User: A lone histidine sits among the nonpolar and positively charged side chains of a binding site on a DUF4332 domain-containing protein from Spirulina.

The target sequence is: MASFSSCTWAVEQLPGLPLAEANKMHTAGIKTTVDLLDLSRTPPQQAAIAHRLGIPLPSLRKWRAMADLARLPTVGCVHCGLLLHGGIASVQQLSQTPAHRLHAQLLRFHVATLQRRDLCPTIFEVQQWVSEAKTLSLAD

The starting minibinder is: DSFERLERKYEALIEFLEELIEEYGSDDFEFLLEKLKKALERREDFSLEEFEELYEWAQDYVAFLIDFYEEYQ

Predicted complex (target, then binder):
Amino acid sequence: MASFSSCTWAVEQLPGLPLAEANKMHTAGIKTTVDLLDLSRTPPQQAAIAHRLGIPLPSLRKWRAMADLARLPTVGCVHCGLLLHGGIASVQQLSQTPAHRLHAQLLRFHVATLQRRDLCPTIFEVQQWVSEAKTLSLAD
Amino acid sequence: DSFERLERKYEALIEFLEELIEEYGSDDFEFLLEKLKKALERREDFSLEEFEELYEWAQDYVAFLIDFYEEYQ
């Protein structure tokens, strides 16, 4: 069994999370990505938390998706937002995604939006993300 | 001819995004709209392949984002 520790982050480290929403999360006792995941495991829980926080449900689901992906050490908060641009919303989905297909999608994103192919993670990095996702998905 | 076909696809996706923005008001859809409009206005800055790749990524990303909003129901 491959061994690595899943990562926990302060919620304010999630890319693009507005300070106001981070503060609402803190008031509700949600300080870390693990706290967010623990309170939003099911669709009804997601709806309840979004309502309680006064945050749109799609936004709550986006932060939850990033928090889930950020558990992977090689993804973290650095790449969790990028994975959404590649169409990945969970560790389980990532574990089932062909690395070459995901890498191609990320390259399209970088070319389309930043015009910087050299900023795209390499195929080897994407393969590592998928490998870690498979390991963590089995532990879940 | 190929650019003309892609430009029509761009126009259709832009129109669809305008409806989605009106309905949901999401910054993500607005980001896509701006990118597609800019590319359409400055088409000469793109190769045929680049112009098609932007469309394909945007279409896939729109479908992905709608999933977040359809779970509201």

How should I read the comparisons between its mutants?

Advisor: All structures and binding outcomes here are computed estimates, and none has been measured. Each mutant is built on and compared with the baseline, the best design so far. Substitutions are always in the binder.

User: The first mutant combines E to R at position 53, F to V at position 64 and Y to Q at position 69. E53 touches target R108, F64 rests against target L84, G87, I88 and A89, and Y69 meets target P58. Would you expect these to help engagement?

Advisor: No, they should hinder it greatly, and no reliable complex is predicted. Charge repulsion near target R108 or lost aromatic packing could be responsible, but the effects cannot be separated.

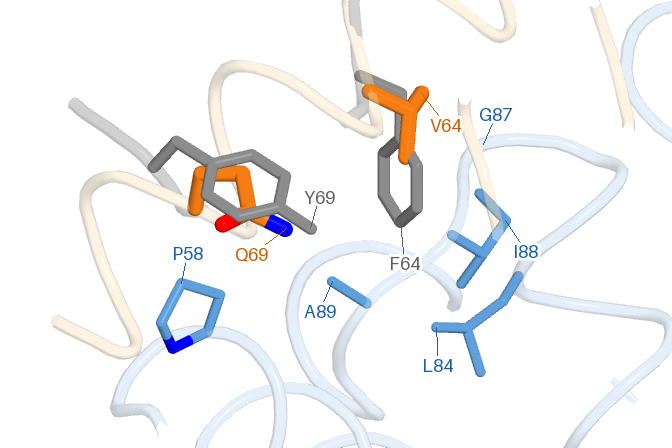
F to V at position 64 and Y to Q at position 69, overlaid on the earlier pose near target P58, L84 and I88, with old side chains gray, new ones orange and target residues blue. The close-ups each come from a single predicted structure, whose polar contacts are dashed; a bond that most other predictions lack is treated as absent in the text.

User: Take F to Y at position 46, L to V at position 54 and A to E at position 63. Only L54 has a steady contact, with target A112. Does affinity go up or down?

Advisor: Up, by prediction, so this becomes the baseline. Y46 lies against target V111 and L114, V54 meets V111 and A112, and E63 makes no lasting contact. Binder E56 also gains a salt bridge to target R108. Broader nonpolar coverage may help, though no single substitution can take credit.

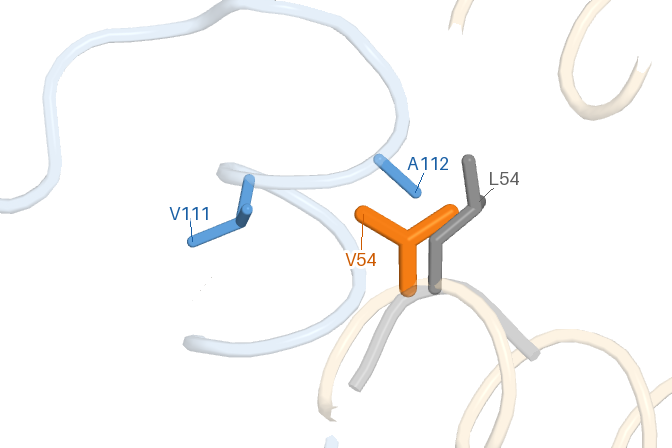
L to V at position 54, beside target V111 and A112.

User: K35, in the binder's second helix, touches target T113. With K to L at position 35, would binding suffer?

Advisor: No, predicted binding improves, and the substitution is kept. L35 settles against target A112, and binder W57 adds packing on target H85. Leucine probably suits this small nonpolar surface better than a charged lysine.

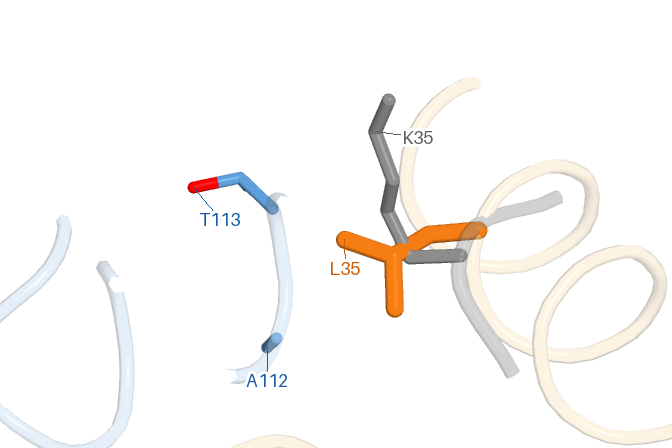
K to L at position 35, beside target A112 and T113.

User: Should F to I at position 64 help engagement? The ring covers target L84 and the G87 to A89 loop.

Advisor: No, it should hinder engagement severely, leaving no dependable pose. Isoleucine is also hydrophobic, so the ring's size and flat shape probably matter. That would fit the earlier valine mutant too.

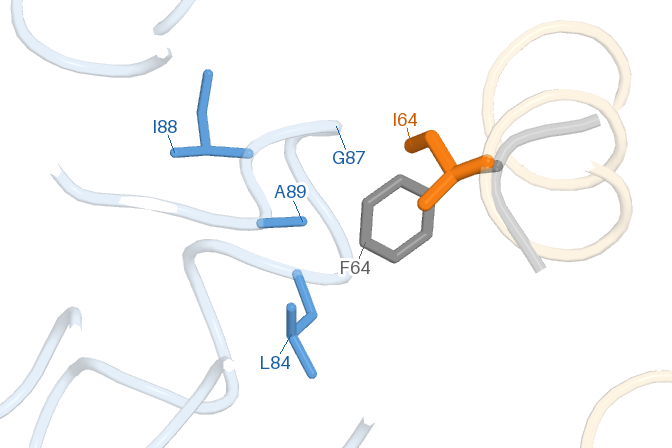
F to I at position 64, beside target L84, G87, I88 and A89.

User: E53 rests against target R108. I'd welcome your opinion on which way E to D at position 53 pushes affinity.

Advisor: Up, in the model, giving a new baseline. D53 keeps that packing and adds a salt bridge to R108, while binder E50 pairs with target R117. The shorter side chain seems to place its negative charge better.

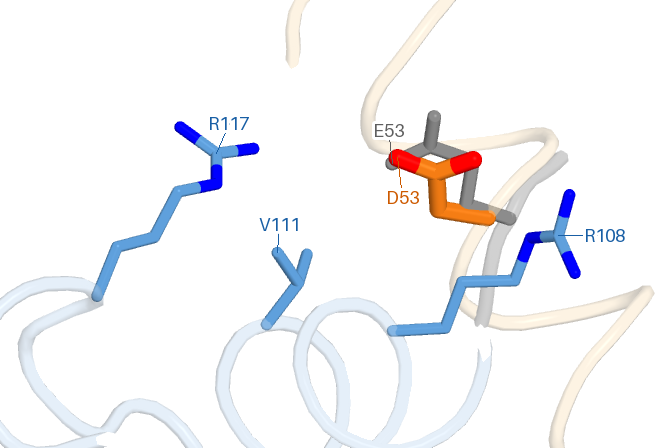
E to D at position 53, with target R108, V111 and R117.

User: D28 forms a salt bridge with target K62. Would binding suffer from G to replace it, that is, D to G at position 28?

Advisor: Yes, predicted binding suffers badly. G28 has no stable contact with the target. Losing the charge pair is a likely cause, and glycine may also loosen the binder's second helix.

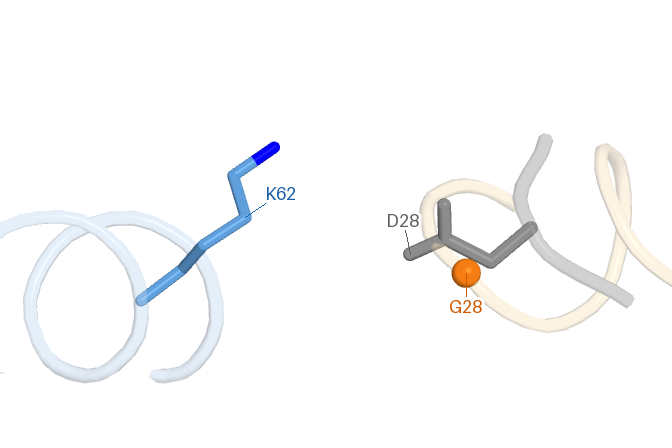
D to G at position 28, near target K62.

User: F68 packs against target P58, R61 and K62, with a backbone hydrogen bond to R61. Would F to I at position 68 help?

Advisor: No, modelled engagement seems unaffected, so F68 stays. I68 loses the packing against R61 but retains the hydrogen bond and the contacts with P58 and K62. A branched hydrophobic side chain apparently suffices here.

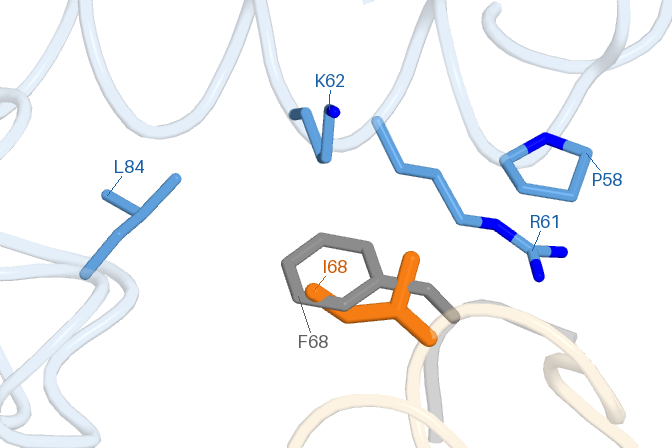
F to I at position 68, among target P58, R61, K62 and L84.

User: L65, in the binder's third helix, has no steady target contact. Does L to F at position 65 raise or lower affinity?

Advisor: It lowers predicted affinity sharply. F65 only grazes target K62, while binder W57 loses contact with target Q105, and binder F68 with target P58. The larger ring may disturb how the binder's helices sit together.

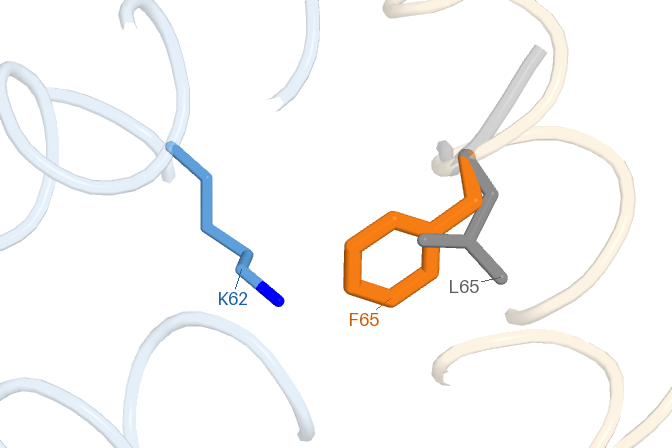
L to F at position 65, near target K62.

User: Consider L to W at position 35, E to L at position 56 and F to Q at position 68. L35 brushes target A112 and T113, E56 brushes target Q105 and R108, and F68 lies along target P58, R61 and K62. Would binding suffer?

Advisor: Yes, heavily, with no credible complex predicted. Added bulk at 35, lost charge at 56 and lost hydrophobic packing at 68 are all plausible causes.

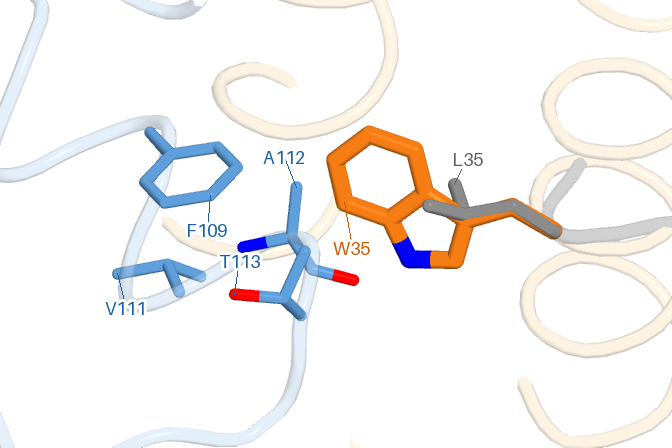
L to W at position 35, overlaid on the earlier pose near target F109, V111, A112 and T113.

User: W57 hydrogen-bonds to the backbone of target H85 and packs against target Q105, R108, F109 and A112. Would you expect W to E at position 57 to help?

Advisor: No, it should be a major hindrance, and the prediction finds no convincing pose. Even with target R108 nearby, glutamate probably cannot replace the indole's broad surface or its hydrogen bond donor.

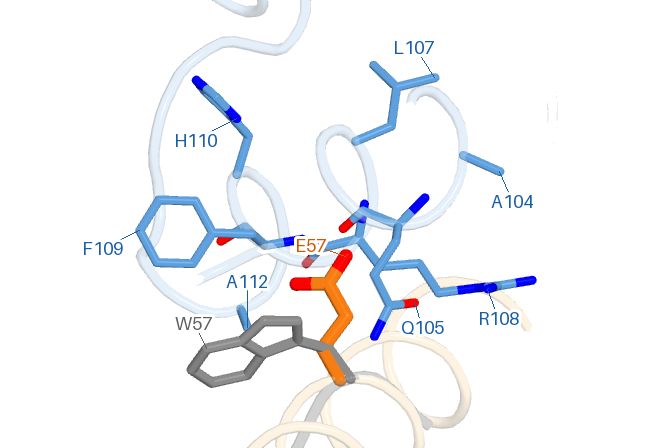
W to E at position 57, overlaid on the earlier pose near target Q105, R108, F109 and A112.

User: E63 makes no lasting target contact. Does E to D at position 63 move affinity up or down?

Advisor: Neither direction, the model suggests, so E63 remains. D63 also stays clear of the target and keeps the same charge, which may explain the tolerance.

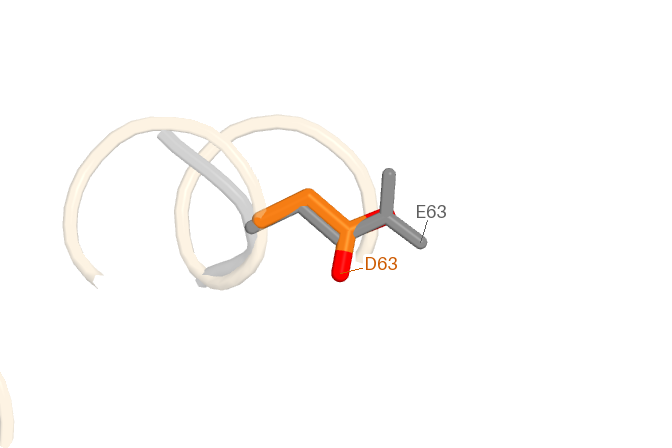
E to D at position 63, with no target residue close enough to draw.

User: F31 just brushes target T113. If F to I at position 31 were made, would binding suffer?

Advisor: Yes, it is predicted to weaken. I31 has no steady target contact, and binder W57 loses its packing on target Q105. The ring may support neighboring interface residues, since its own light contact explains little.

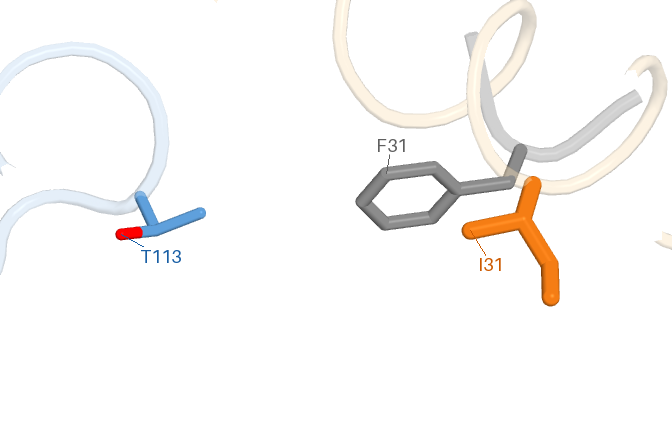
F to I at position 31, near target T113.

User: D60 hydrogen-bonds to target Q105. Should D to N at position 60 help engagement?

Advisor: Yes, it should help, and it joins the baseline. N60 keeps the bond and also packs against Q105, while binder W57 gains a backbone hydrogen bond to that residue. The E50 salt bridge to target R117 disappears. A neutral amide, able to donate and accept hydrogen bonds, may be the better partner for glutamine.

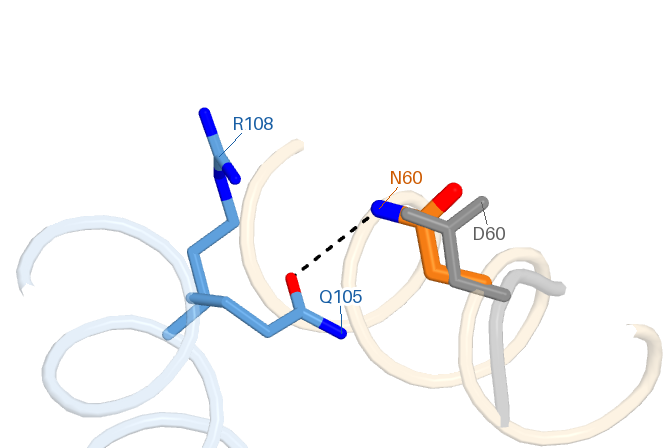
D to N at position 60, with target Q105 and R108.

User: How about D to G at position 28, F to Y at position 31 and N to P at position 60? The old residues pair with target K62, graze T113 and bond to Q105, respectively. Up or down?

Advisor: Far down, by prediction, without a trustworthy pose. G28 is already unfavorable alone, and proline may disrupt the third helix. The effect of Y31 cannot be isolated.

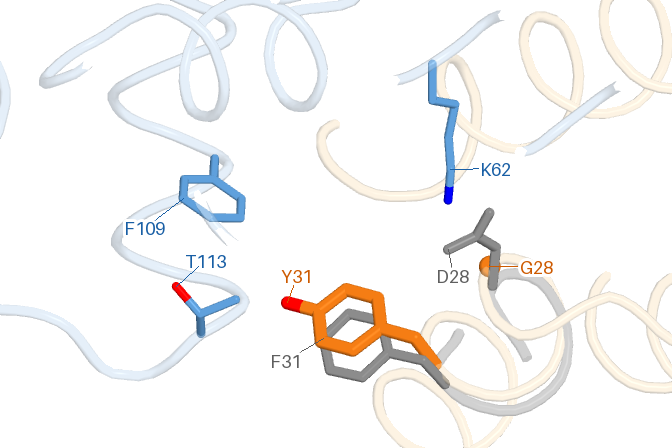
F to Y at position 31 and D to G at position 28, overlaid on the earlier pose near target K62, F109 and T113.

User: S26 sits in a binder loop without a steady target contact. Would S to R at position 26 hurt binding?

Advisor: No, predicted binding holds steady, and the baseline is unchanged. R26 reaches target P58, but this peripheral contact apparently adds little.

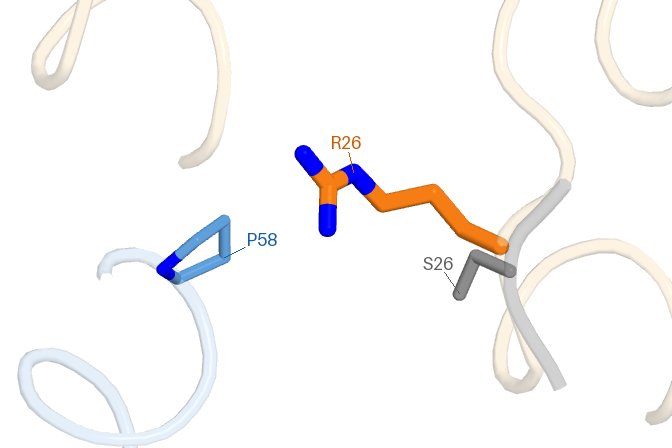
S to R at position 26, beside target P58.

User: K38 has no consistent target contact in this baseline. Would K to R at position 38 help?

Advisor: No, computed engagement seems unaffected, so K38 stays. R38 finds no steady partner either, and exchanging one positive side chain for another probably changes little.

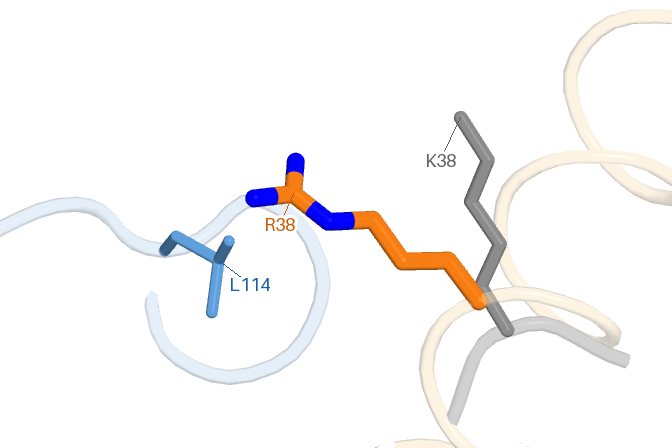
K to R at position 38, near target L114.

User: E23, in the first helix, makes no steady contact. Which way does E to K at position 23 push affinity?

Advisor: Neither way, in the model, and E23 is retained. K23 is likely too far from the target for the reversed charge to matter.

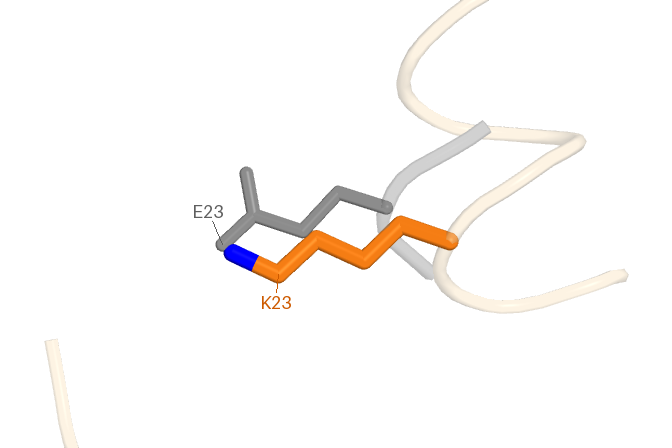
E to K at position 23, with no target residue close enough to draw.

User: Take S to R at position 26, L to V at position 32 and Y to I at position 72. Of these, only Y72 has a steady contact, with target L57. Would binding suffer?

Advisor: No, it is predicted to improve, making this the baseline. I72 packs against target L57, P58 and R61. R26 touches target P58 and hydrogen-bonds to S59, though it lies near the like-charged K62. V32 makes no lasting contact. R26 alone changes little, so the wider packing of I72 may contribute, but this mutant cannot establish that.

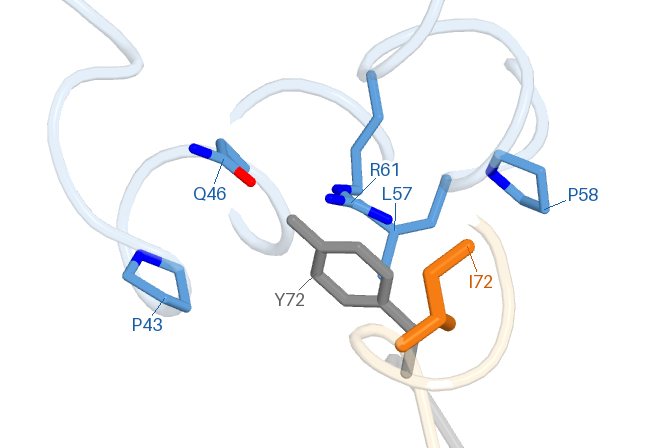
Y to I at position 72, among target P43, Q46, L57, P58 and R61.

User: F68 now lies against target R61, K62 and A89, keeping its backbone hydrogen bond to R61. Would F to E at position 68 help?

Advisor: No, it should hinder engagement greatly, and no reliable pose emerges. Despite the nearby positive charges, this position seems to need a nonpolar surface against the stems of R61 and K62. That fits both the tolerated isoleucine and the poorly rated mutant containing glutamine.

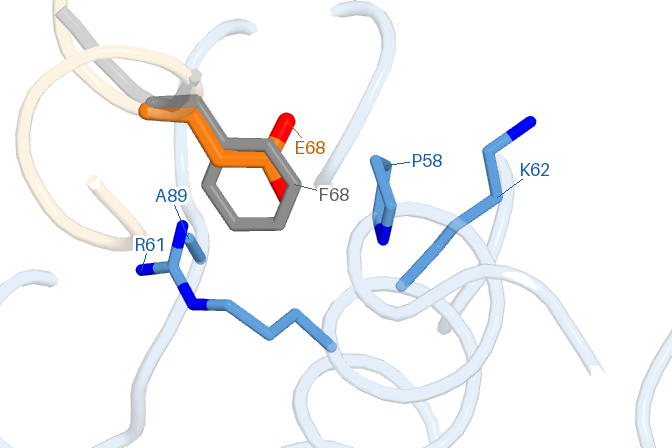
F to E at position 68, overlaid on the earlier pose near target P58, R61, K62 and A89.

User: Which design is best overall, and what does this target want?

Advisor: The best is the baseline carrying R26, V32, L35, Y46, D53, V54, N60, E63 and I72. It is predicted to bind far better than the start, with a confidently modelled interface.

Its sequence is: DSFERLERKYEALIEFLEELIEEYGRDDFEFVLELLKKALERREDYSLEEFEDVYEWAQNYVEFLIDFYEEIQ

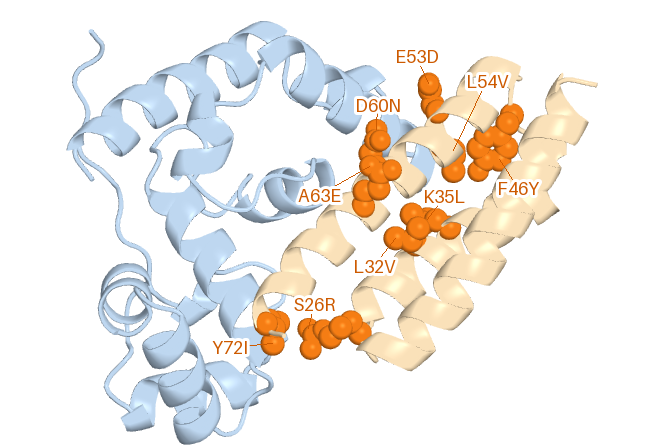
The final complex, with the target pale blue, the binder pale orange and side chains that differ from the start as orange spheres.

The predictions favor large aromatic anchors on the binder's third helix: W57 between target H85 and the helix bearing Q105 and F109, and F64 over target L84 and the adjoining loop. Position 68 needs a hydrophobic side chain, with F or I acceptable. In the second helix, they favor keeping F31 and placing L35 against target A112. Y46, V54 and I72 extend the nonpolar coverage, though each arrives with other substitutions.

Around that core, they favor aspartate at 28 facing target K62, aspartate at 53 near target R108, and asparagine at 60 beside target Q105. They argue against glycine at 28, isoleucine at 31 or 64, phenylalanine at 65, and glutamate at 57 or 68, even with positive target residues close by.